The target was a flavin reductase family protein from Actinomycetes.

Target sequence: MAIRQPGTVAAPAEVREVLPVDSADPVTTLGFRTLMSGFPSGVAVVCAVDQQQRPHGMTCTSLCSVTVDPPTLLVSLQVASGTLHALRERGSFTLNLLHAQGQGTAELFASRDPDRFGRATWQPSPVVGAPWLTEAAFALAECRVSQLVPVGDHTLVIGAVVNIQQRPDTPLLYGLRQFASWPGHAG

Starting binder: GLVFTVILVNDDGLKKTAEVSELEDGAFQVQYFLYIKNENGELELVHALKPDRIEADSAEALKEEFLEALKDEAIKDGFFLEKVLDADEQ

Folding the sequences together gives this model.
């Protein structure tokens, strides 16, 4: 976004506020975080390439299946993320579903490490050309962006799945603010 | 008044802050702010959430529970704790 200077009154400034307590919602953000921590999920890394062909990726647990016909999923990404910016420009992204031994990769793509793609084993995916984490992921979905829906400080990225690569494996889990693996059934 | 501020950053240098204040009745309030870089490389406030009211036994108990809950931010959104500023550290 560009900030314009039209030569008249200065552009509106953002205002920091402390709002009156009696206007607060009954559901707090702390309460909501606690609720969601009790809902375990799988762990994915969302990846895209930008216009300069640089790879982007971030760990994500907001994956949701939307419909099977056409095959459609969504993820929720922070409006300011570099991965969201890249997939918006490119119109495509990949989802890398991590296997149970992939905690290190989940932490890497949830970190500030500037060399994340140098430390990961990855290659361009065969259809959309976004990163495929071939060692850490047991499943890859290649997606084209079909819709972007802004919701507060996030954007819902709705993707049409155009290709899948997958193998049997045990998924990495995240819940109760910790990683876990599928108990007692690996065998 | 303001009790502490939590500063989170992501790998692009963007900031999310949470300002926690004590209210007249002894409860607490938190308000979140999201900043992005504009085209000049300066941080610009783009989103301020509605303040939440939170009841806690003390400011220290609230800080401990709040920081524990924020561990999800790295895994969920890629935001990492940079620092906690107590009110006297302005």
């Amino acid at each position: 976004m560009a900030i314009r200077q039209p030569g008249t009154v200065a552009a509106p400034a953002e205002v920091r506020e402390v709002l009156p307590v009696d206007s607060a919602d009954p559901v707090t953000t702390l309460g909501f975080r606690t609720l969601m921590s009790g809902f375990p999920s799988g762990v994915a890394v969302v990846c895209a390439v930008d216009q300069q062909q640089r790879p982007h990726g971030m760990t994500c647990t907001s994956l949701c299946s939307v419909t099977v016909d056409p095959p459609t999923l969504l993820v929720s990404l922070q409006v300011a993320s570099g991965t969201l910016h890249a997939l918006r420009e490119r119109g495509s992204f990949t989802l890398n579903l991590l296997h149970a031994q992939g905690q290190g990769t989940a932490e890497l793509f949830a970190s500030r490490d500037p060399d994340r793609f140098g430390r990961a084993t990855w290659q361009p995916s065969p259809v959309v050309g976004a990163p495929w984490l071939t060692e850490a992921a047991f499943a890859l979905a290649e997606c084209r962006v079909s819709q972007l829906v802004p919701v507060g400080d996030h954007t819902l990225v709705i993707g049409a799945v155009v290709n899948i690569q997958q193998r049997p494996d045990t998924p990495l889990l995240y819940g109760l603010r910790q990683f876990a693996s599928w108990p007692g059934h690996a065998g | 008044g303001l009790v502490f501020t939590v500063i989170l950053v992501n790998d692009d240098g963007l900031k999310k802050t949470a300002e926690v204040s004590e209210l007249e009745d002894g409860a607490f309030q938190v308000q979140y702010f999201l900043y992005i870089k504009n085209e000049n490389g300066e941080l610009e406030l783009v989103h301020a959430l509605k303040p939440d009211r939170i009841e806690a036994d003390s400011a220290e108990a609230l800080k401990e529970e709040f920081l524990e809950a924020l561990k999800d931010e790295a895994i969920k959104d890629g935001f990492f704790l940079e620092k906690v500023l107590d009110a006297d550290e302005q």

All structures and binding effects here were predicted by computer, and none was measured in a laboratory.

## Mutant 1: Lys50→Ser

We begin with the binder change Lys50→Ser, which seemed not to matter for predicted binding. Neither side chain made steady contact with the target from this loop. Although the binder shifted its position, the starting design remained the running best.

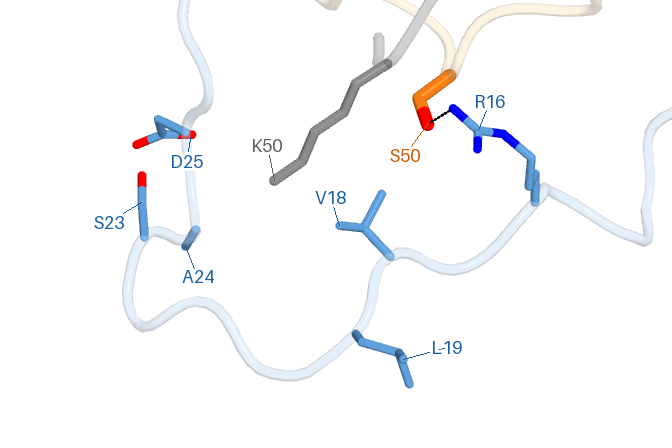
Lys50→Ser, with the old side chain in gray, the new one in orange, and target residues including Arg16, Leu19 and Asp25 in blue. Dashes in these pictures mark polar contacts in a single prediction; the text follows the consensus of the predictions, so the two can differ.

## Mutant 2: Ile75→Val

The Ile75→Val mutant was predicted to keep about the same affinity. From the binder's helix, both residues rested against the target's Tyr174 and Phe179. Those rings apparently accepted a branched hydrophobic side chain one carbon smaller, and isoleucine stayed.

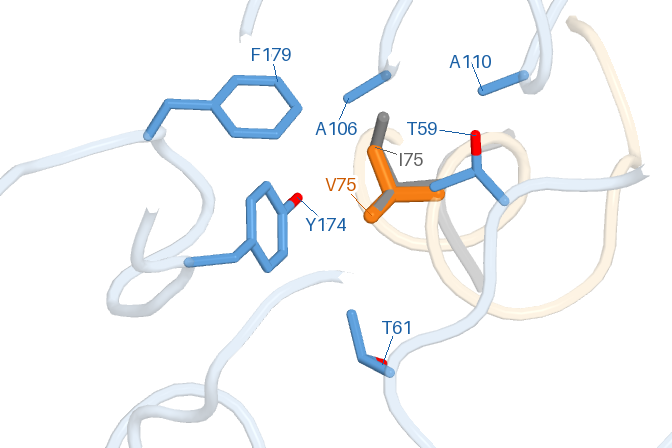
Ile75→Val with target Thr59, Tyr174 and Phe179.

## Mutant 3: Ala69→Lys

Ala69→Lys made for a worse binder in the prediction and was dropped. This helix alanine had only grazed the target's Leu30, Arg33 and Arg177. With lysine, the binder could not be placed reliably, perhaps because a long, positive side chain fitted poorly beside two arginines.

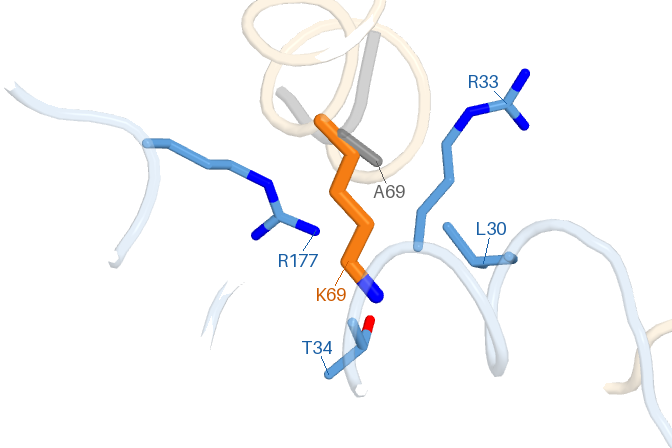
Ala69→Lys laid onto the earlier design's pose, with target Leu30, Arg33 and Arg177.

## Mutant 4: Asp77→Leu

Asp77→Leu seemed to hurt predicted binding and was set aside. Farther along the binder's helix, the aspartate had hydrogen-bonded to the target's His154. Leucine's side chain cannot do that, which may explain the loss, although the modelled complex was too uncertain to show new contacts.

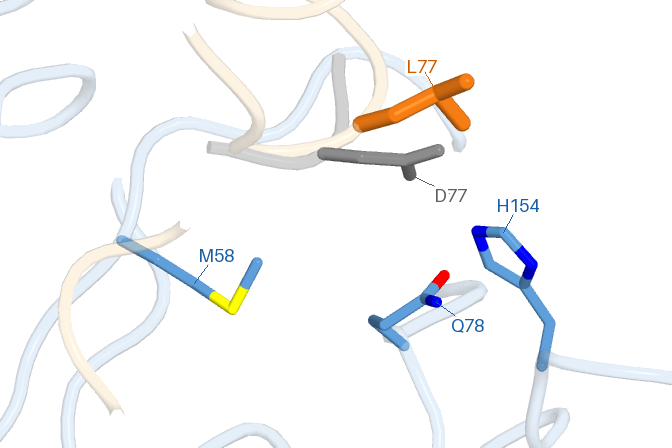
Asp77→Leu with target Met58, Gln78 and His154.

## Mutant 5: Leu70→Ala

The Leu70→Ala mutant was expected to bind about as well as the running best. This helix leucine had merely brushed the target's Arg33, and alanine had no lasting contact. Binder Asp52 also stopped packing against target Thr29, at no evident cost. Leucine stayed.

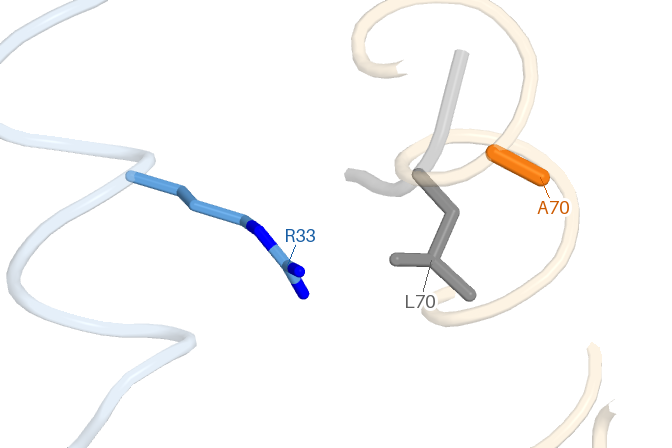
Leu70→Ala with target Arg33.

## Mutant 6: Glu19→Arg

Glu19→Arg left predicted binding essentially unchanged and was not kept. Reversing this charge on the binder's second strand removed a salt bridge to target Arg16, and binder Asp11 lost its packing against target Arg112. Neither interaction appeared to contribute much.

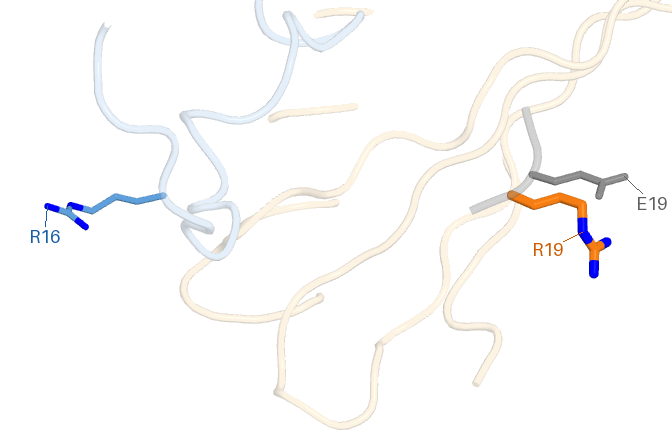
Glu19→Arg with target Arg16.

## Mutant 7: Gln29→Glu

Gln29→Glu seemed to make little difference to computed binding. On the binder's third strand, glutamine had only skimmed the target's Val18 and Leu19, and glutamate found no steady partner. There was probably little to lose, and glutamine stayed.

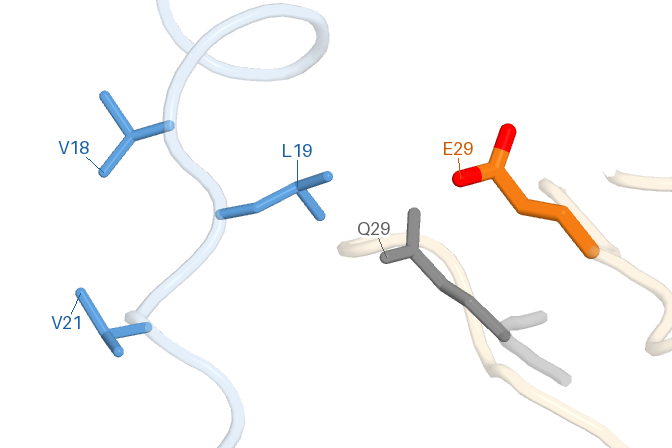
Gln29→Glu with target Val18, Leu19 and Val21.

## Mutant 8: Asp11→Glu

The Asp11→Glu mutant roughly matched the predicted affinity of the running best, which remained the starting design. In this binder loop, aspartate had leaned on target Arg112 and formed a salt bridge with target Arg116. The longer acid kept only the bridge, so extra reach alone seemed to offer nothing.

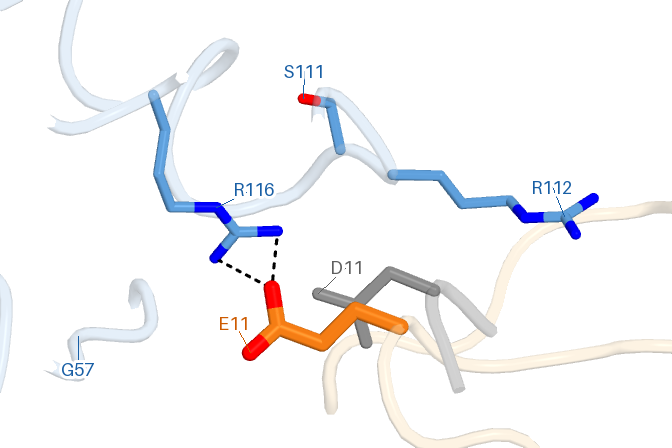
Asp11→Glu with target Arg112 and Arg116.

## Mutant 9: Asp11→Gln

Asp11→Gln made for a better predicted binder and became the running best. The salt bridge and the packing against target Arg112 gave way to hydrogen bonds with the target's Phe109 backbone and Arg116, along with packing against Arg116.

Compare this with glutamate, which has nearly the same shape. An amide can donate a hydrogen bond to a backbone carbonyl, whereas a carboxylate cannot, and that plausibly made the difference.

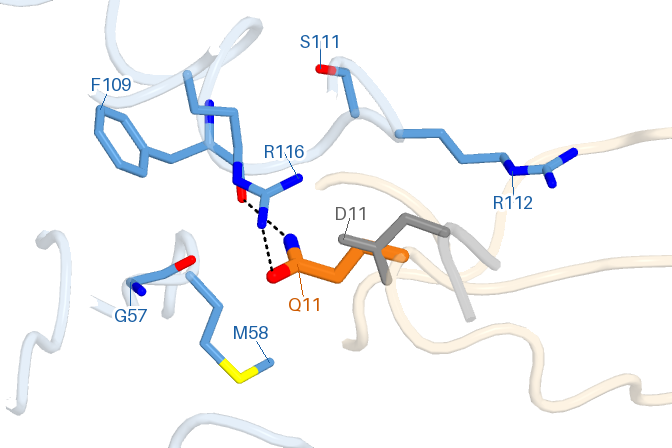
Asp11→Gln with target Phe109, Arg112 and Arg116.

## Mutant 10: Gln29→Glu

Tried on the new running best, Gln29→Glu again seemed not to matter for predicted binding and was not kept. This time glutamine had hydrogen-bonded to the backbone of target Glu17 and Leu19 and packed against the latter. Glutamate lost all of that, and the binder moved.

Binder Glu19 and Gln31 also let go of target residues 15 to 17, while binder Glu68 and Leu70 picked up target Arg177 and Arg33, respectively. Either the gains offset the losses, or this early stretch of the target mattered little.

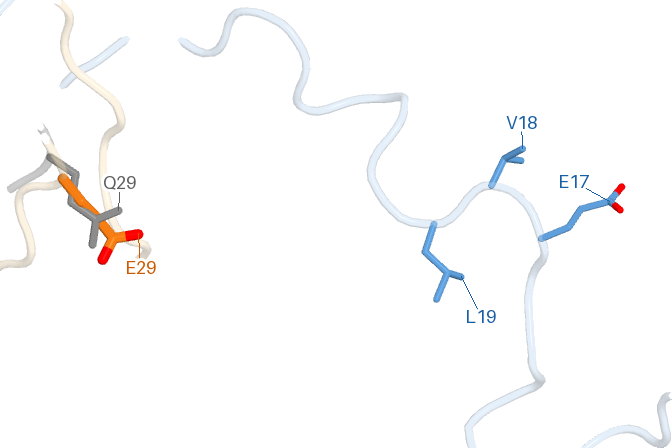
Gln29→Glu with target Glu17, Val18 and Leu19.

## Mutant 11: Asp72→Tyr

The Asp72→Tyr mutant was predicted to lose affinity, so aspartate stayed. From the helix, it had hydrogen-bonded to target Tyr174 and packed against both that ring and target Arg177. Tyrosine lay against the target's Arg33 and Arg177 instead.

Binder Lys76 also lost contact with target Tyr174. Elsewhere, binder Gln31 lost a backbone bond to target Val15, and binder Ile36 met target Ala80. The loosened hold on the target's Tyr174 seemed the likeliest cost.

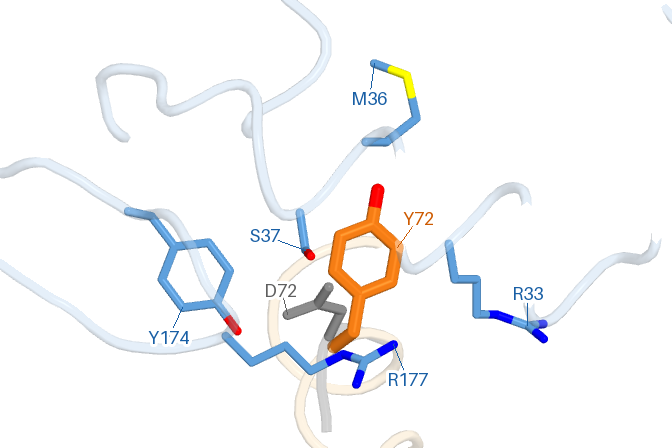
Asp72→Tyr with target Arg33, Tyr174 and Arg177.

## Mutant 12: Leu14→Asn

Leu14→Asn made for a far better binder in the prediction and was carried forward alongside Gln11. On the second strand, leucine had simply rested against target Ala80. Asparagine preserved that contact and added a hydrogen bond to the alanine's backbone.

The binder also resettled, bringing its Leu34 against target Gln78 and its Ile36 against target Val79 and Ala80, while its Gln29 released target Glu17 and Leu19. A directional bond may have anchored the binder's strands on this target loop, though its contribution could not be separated from the new packing.

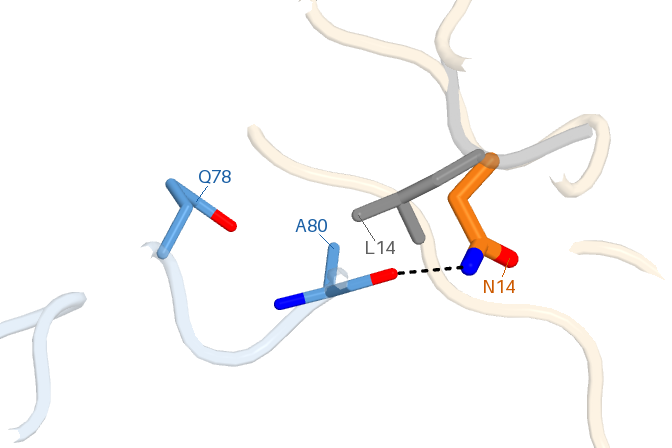
Leu14→Asn with target Gln78 and Ala80.

## Mutant 13: Tyr32→Glu

Tyr32→Glu seemed to help predicted binding and joined the running best. This third-strand tyrosine had packed against target Thr29 and Arg33, hydrogen-bonding to the arginine. Glutamate packed against and hydrogen-bonded to the threonine, and formed a salt bridge with the arginine.

The binder's Phe66, Glu68 and Ala69 also gained contacts with the target's Leu30, Arg177 and Arg33, respectively, although binder Asp52 lost its packing against target Thr29. The smaller, negative side chain probably complemented the arginine and let the helix settle closer.

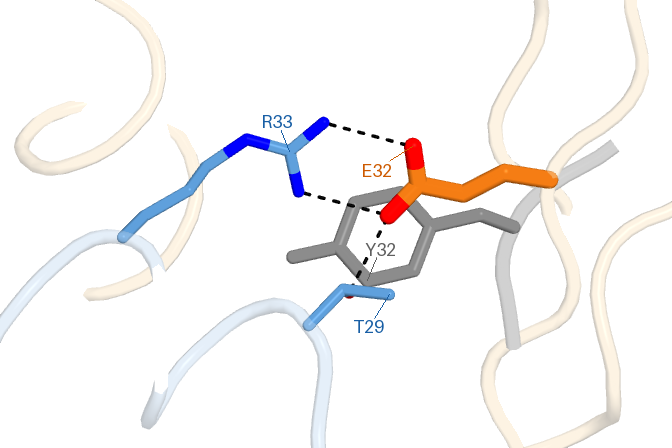
Tyr32→Glu with target Thr29 and Arg33.

## Mutant 14: Asp12→Glu

The Asp12→Glu mutant was computed to keep about the affinity of the running best. From this binder loop, both acids hydrogen-bonded to the backbone of target Gly82. Glutamate added packing against that glycine without apparent benefit, so aspartate stayed.

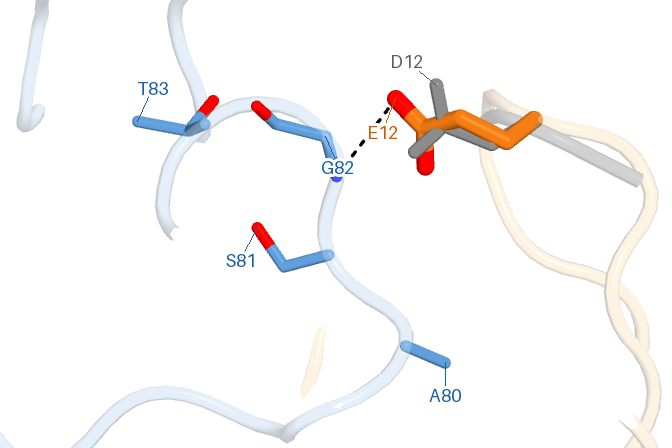
Asp12→Glu with target Ala80, Ser81 and Gly82.

## Mutant 15: Phe80→Glu

Phe80→Glu made for a binder of similar predicted strength and was not adopted. On the sixth strand, the ring had lain across target Ala110, Ser111 and Arg112. Glutamate still touched the serine, and it engaged the arginine through a salt bridge and a bond to its backbone.

Binder Glu19 and Gln29 gained polar contacts near the target's N-terminus, while binder Glu68 left target Arg177. Polar interactions may have compensated for the lost packing.

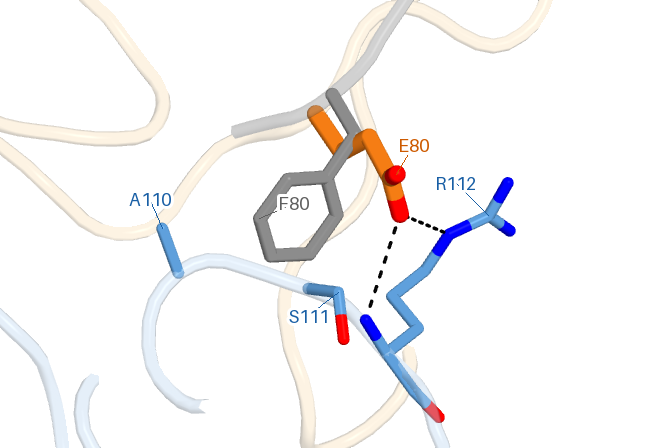
Phe80→Glu with target Ala110, Ser111 and Arg112.

## Mutant 16: Gln11→Tyr

Gln11→Tyr seemed to have little effect on predicted binding, and glutamine stayed. By now, this loop glutamine hydrogen-bonded to the backbone of target Gly57 and Phe109 and rested against target Arg116. Tyrosine bonded to the backbone of target Pro114 instead, packing against it and target Arg112 and Arg116. Binder Glu68 also gained a backbone hydrogen bond with target Arg177.

The tie fitted the idea that binder position 11 favored a neutral donor able to reach the target's backbone.

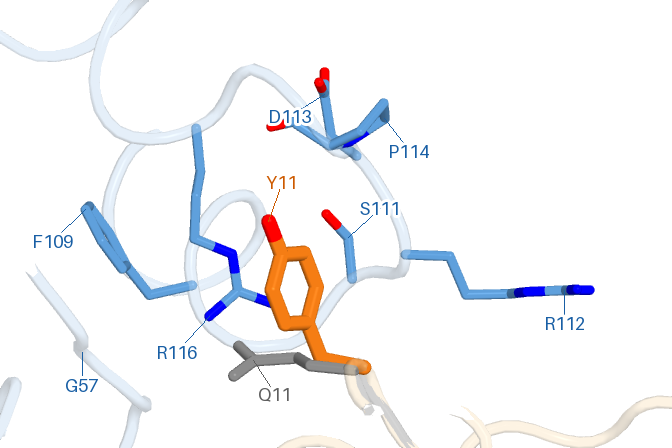
Gln11→Tyr with target Gly57, Phe109, Arg112, Pro114 and Arg116.

## The overall best design

The best design combined Asp11→Gln, Leu14→Asn and Tyr32→Glu. It was predicted to bind far better than the start, through a confidently modelled interface.

Final binder: GLVFTVILVNQDGNKKTAEVSELEDGAFQVQEFLYIKNENGELELVHALKPDRIEADSAEALKEEFLEALKDEAIKDGFFLEKVLDADEQ

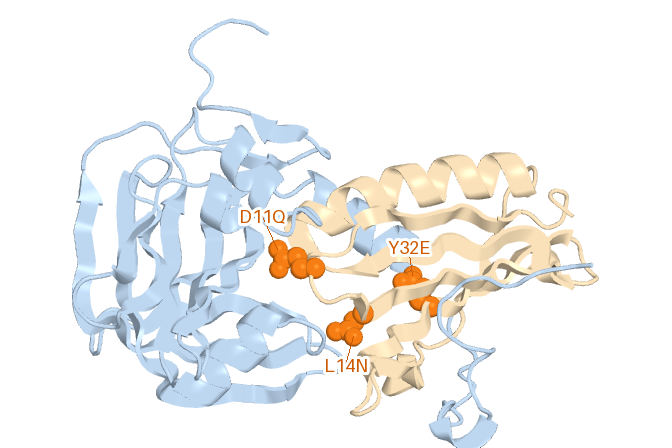
The whole final complex, with the target in pale blue, the binder in pale orange, and the side chains that differ from the start as orange spheres.

So what did this target want? The predictions favored well-placed polar groups on the binder: a small amide at position 14 for the backbone of target Ala80, a neutral donor at 11 for the backbone near target Arg116, and an acid at 32 for target Thr29 and Arg33.

Along the binder's helix, they favored keeping Asp72 for target Tyr174, Asp77 for target His154, and a small residue at 69. Binder position 75 accepted isoleucine or valine against the target's aromatic rings, and position 80 accepted phenylalanine or glutamate. The changes tried at binder positions 12, 19, 29, 50 and 70 mattered little.

What the predictions argued against was putting a long, positive side chain at binder position 69, beside the target's arginines, or trading the hydrogen-bonding aspartates at 72 and 77 for bulkier, less polar residues.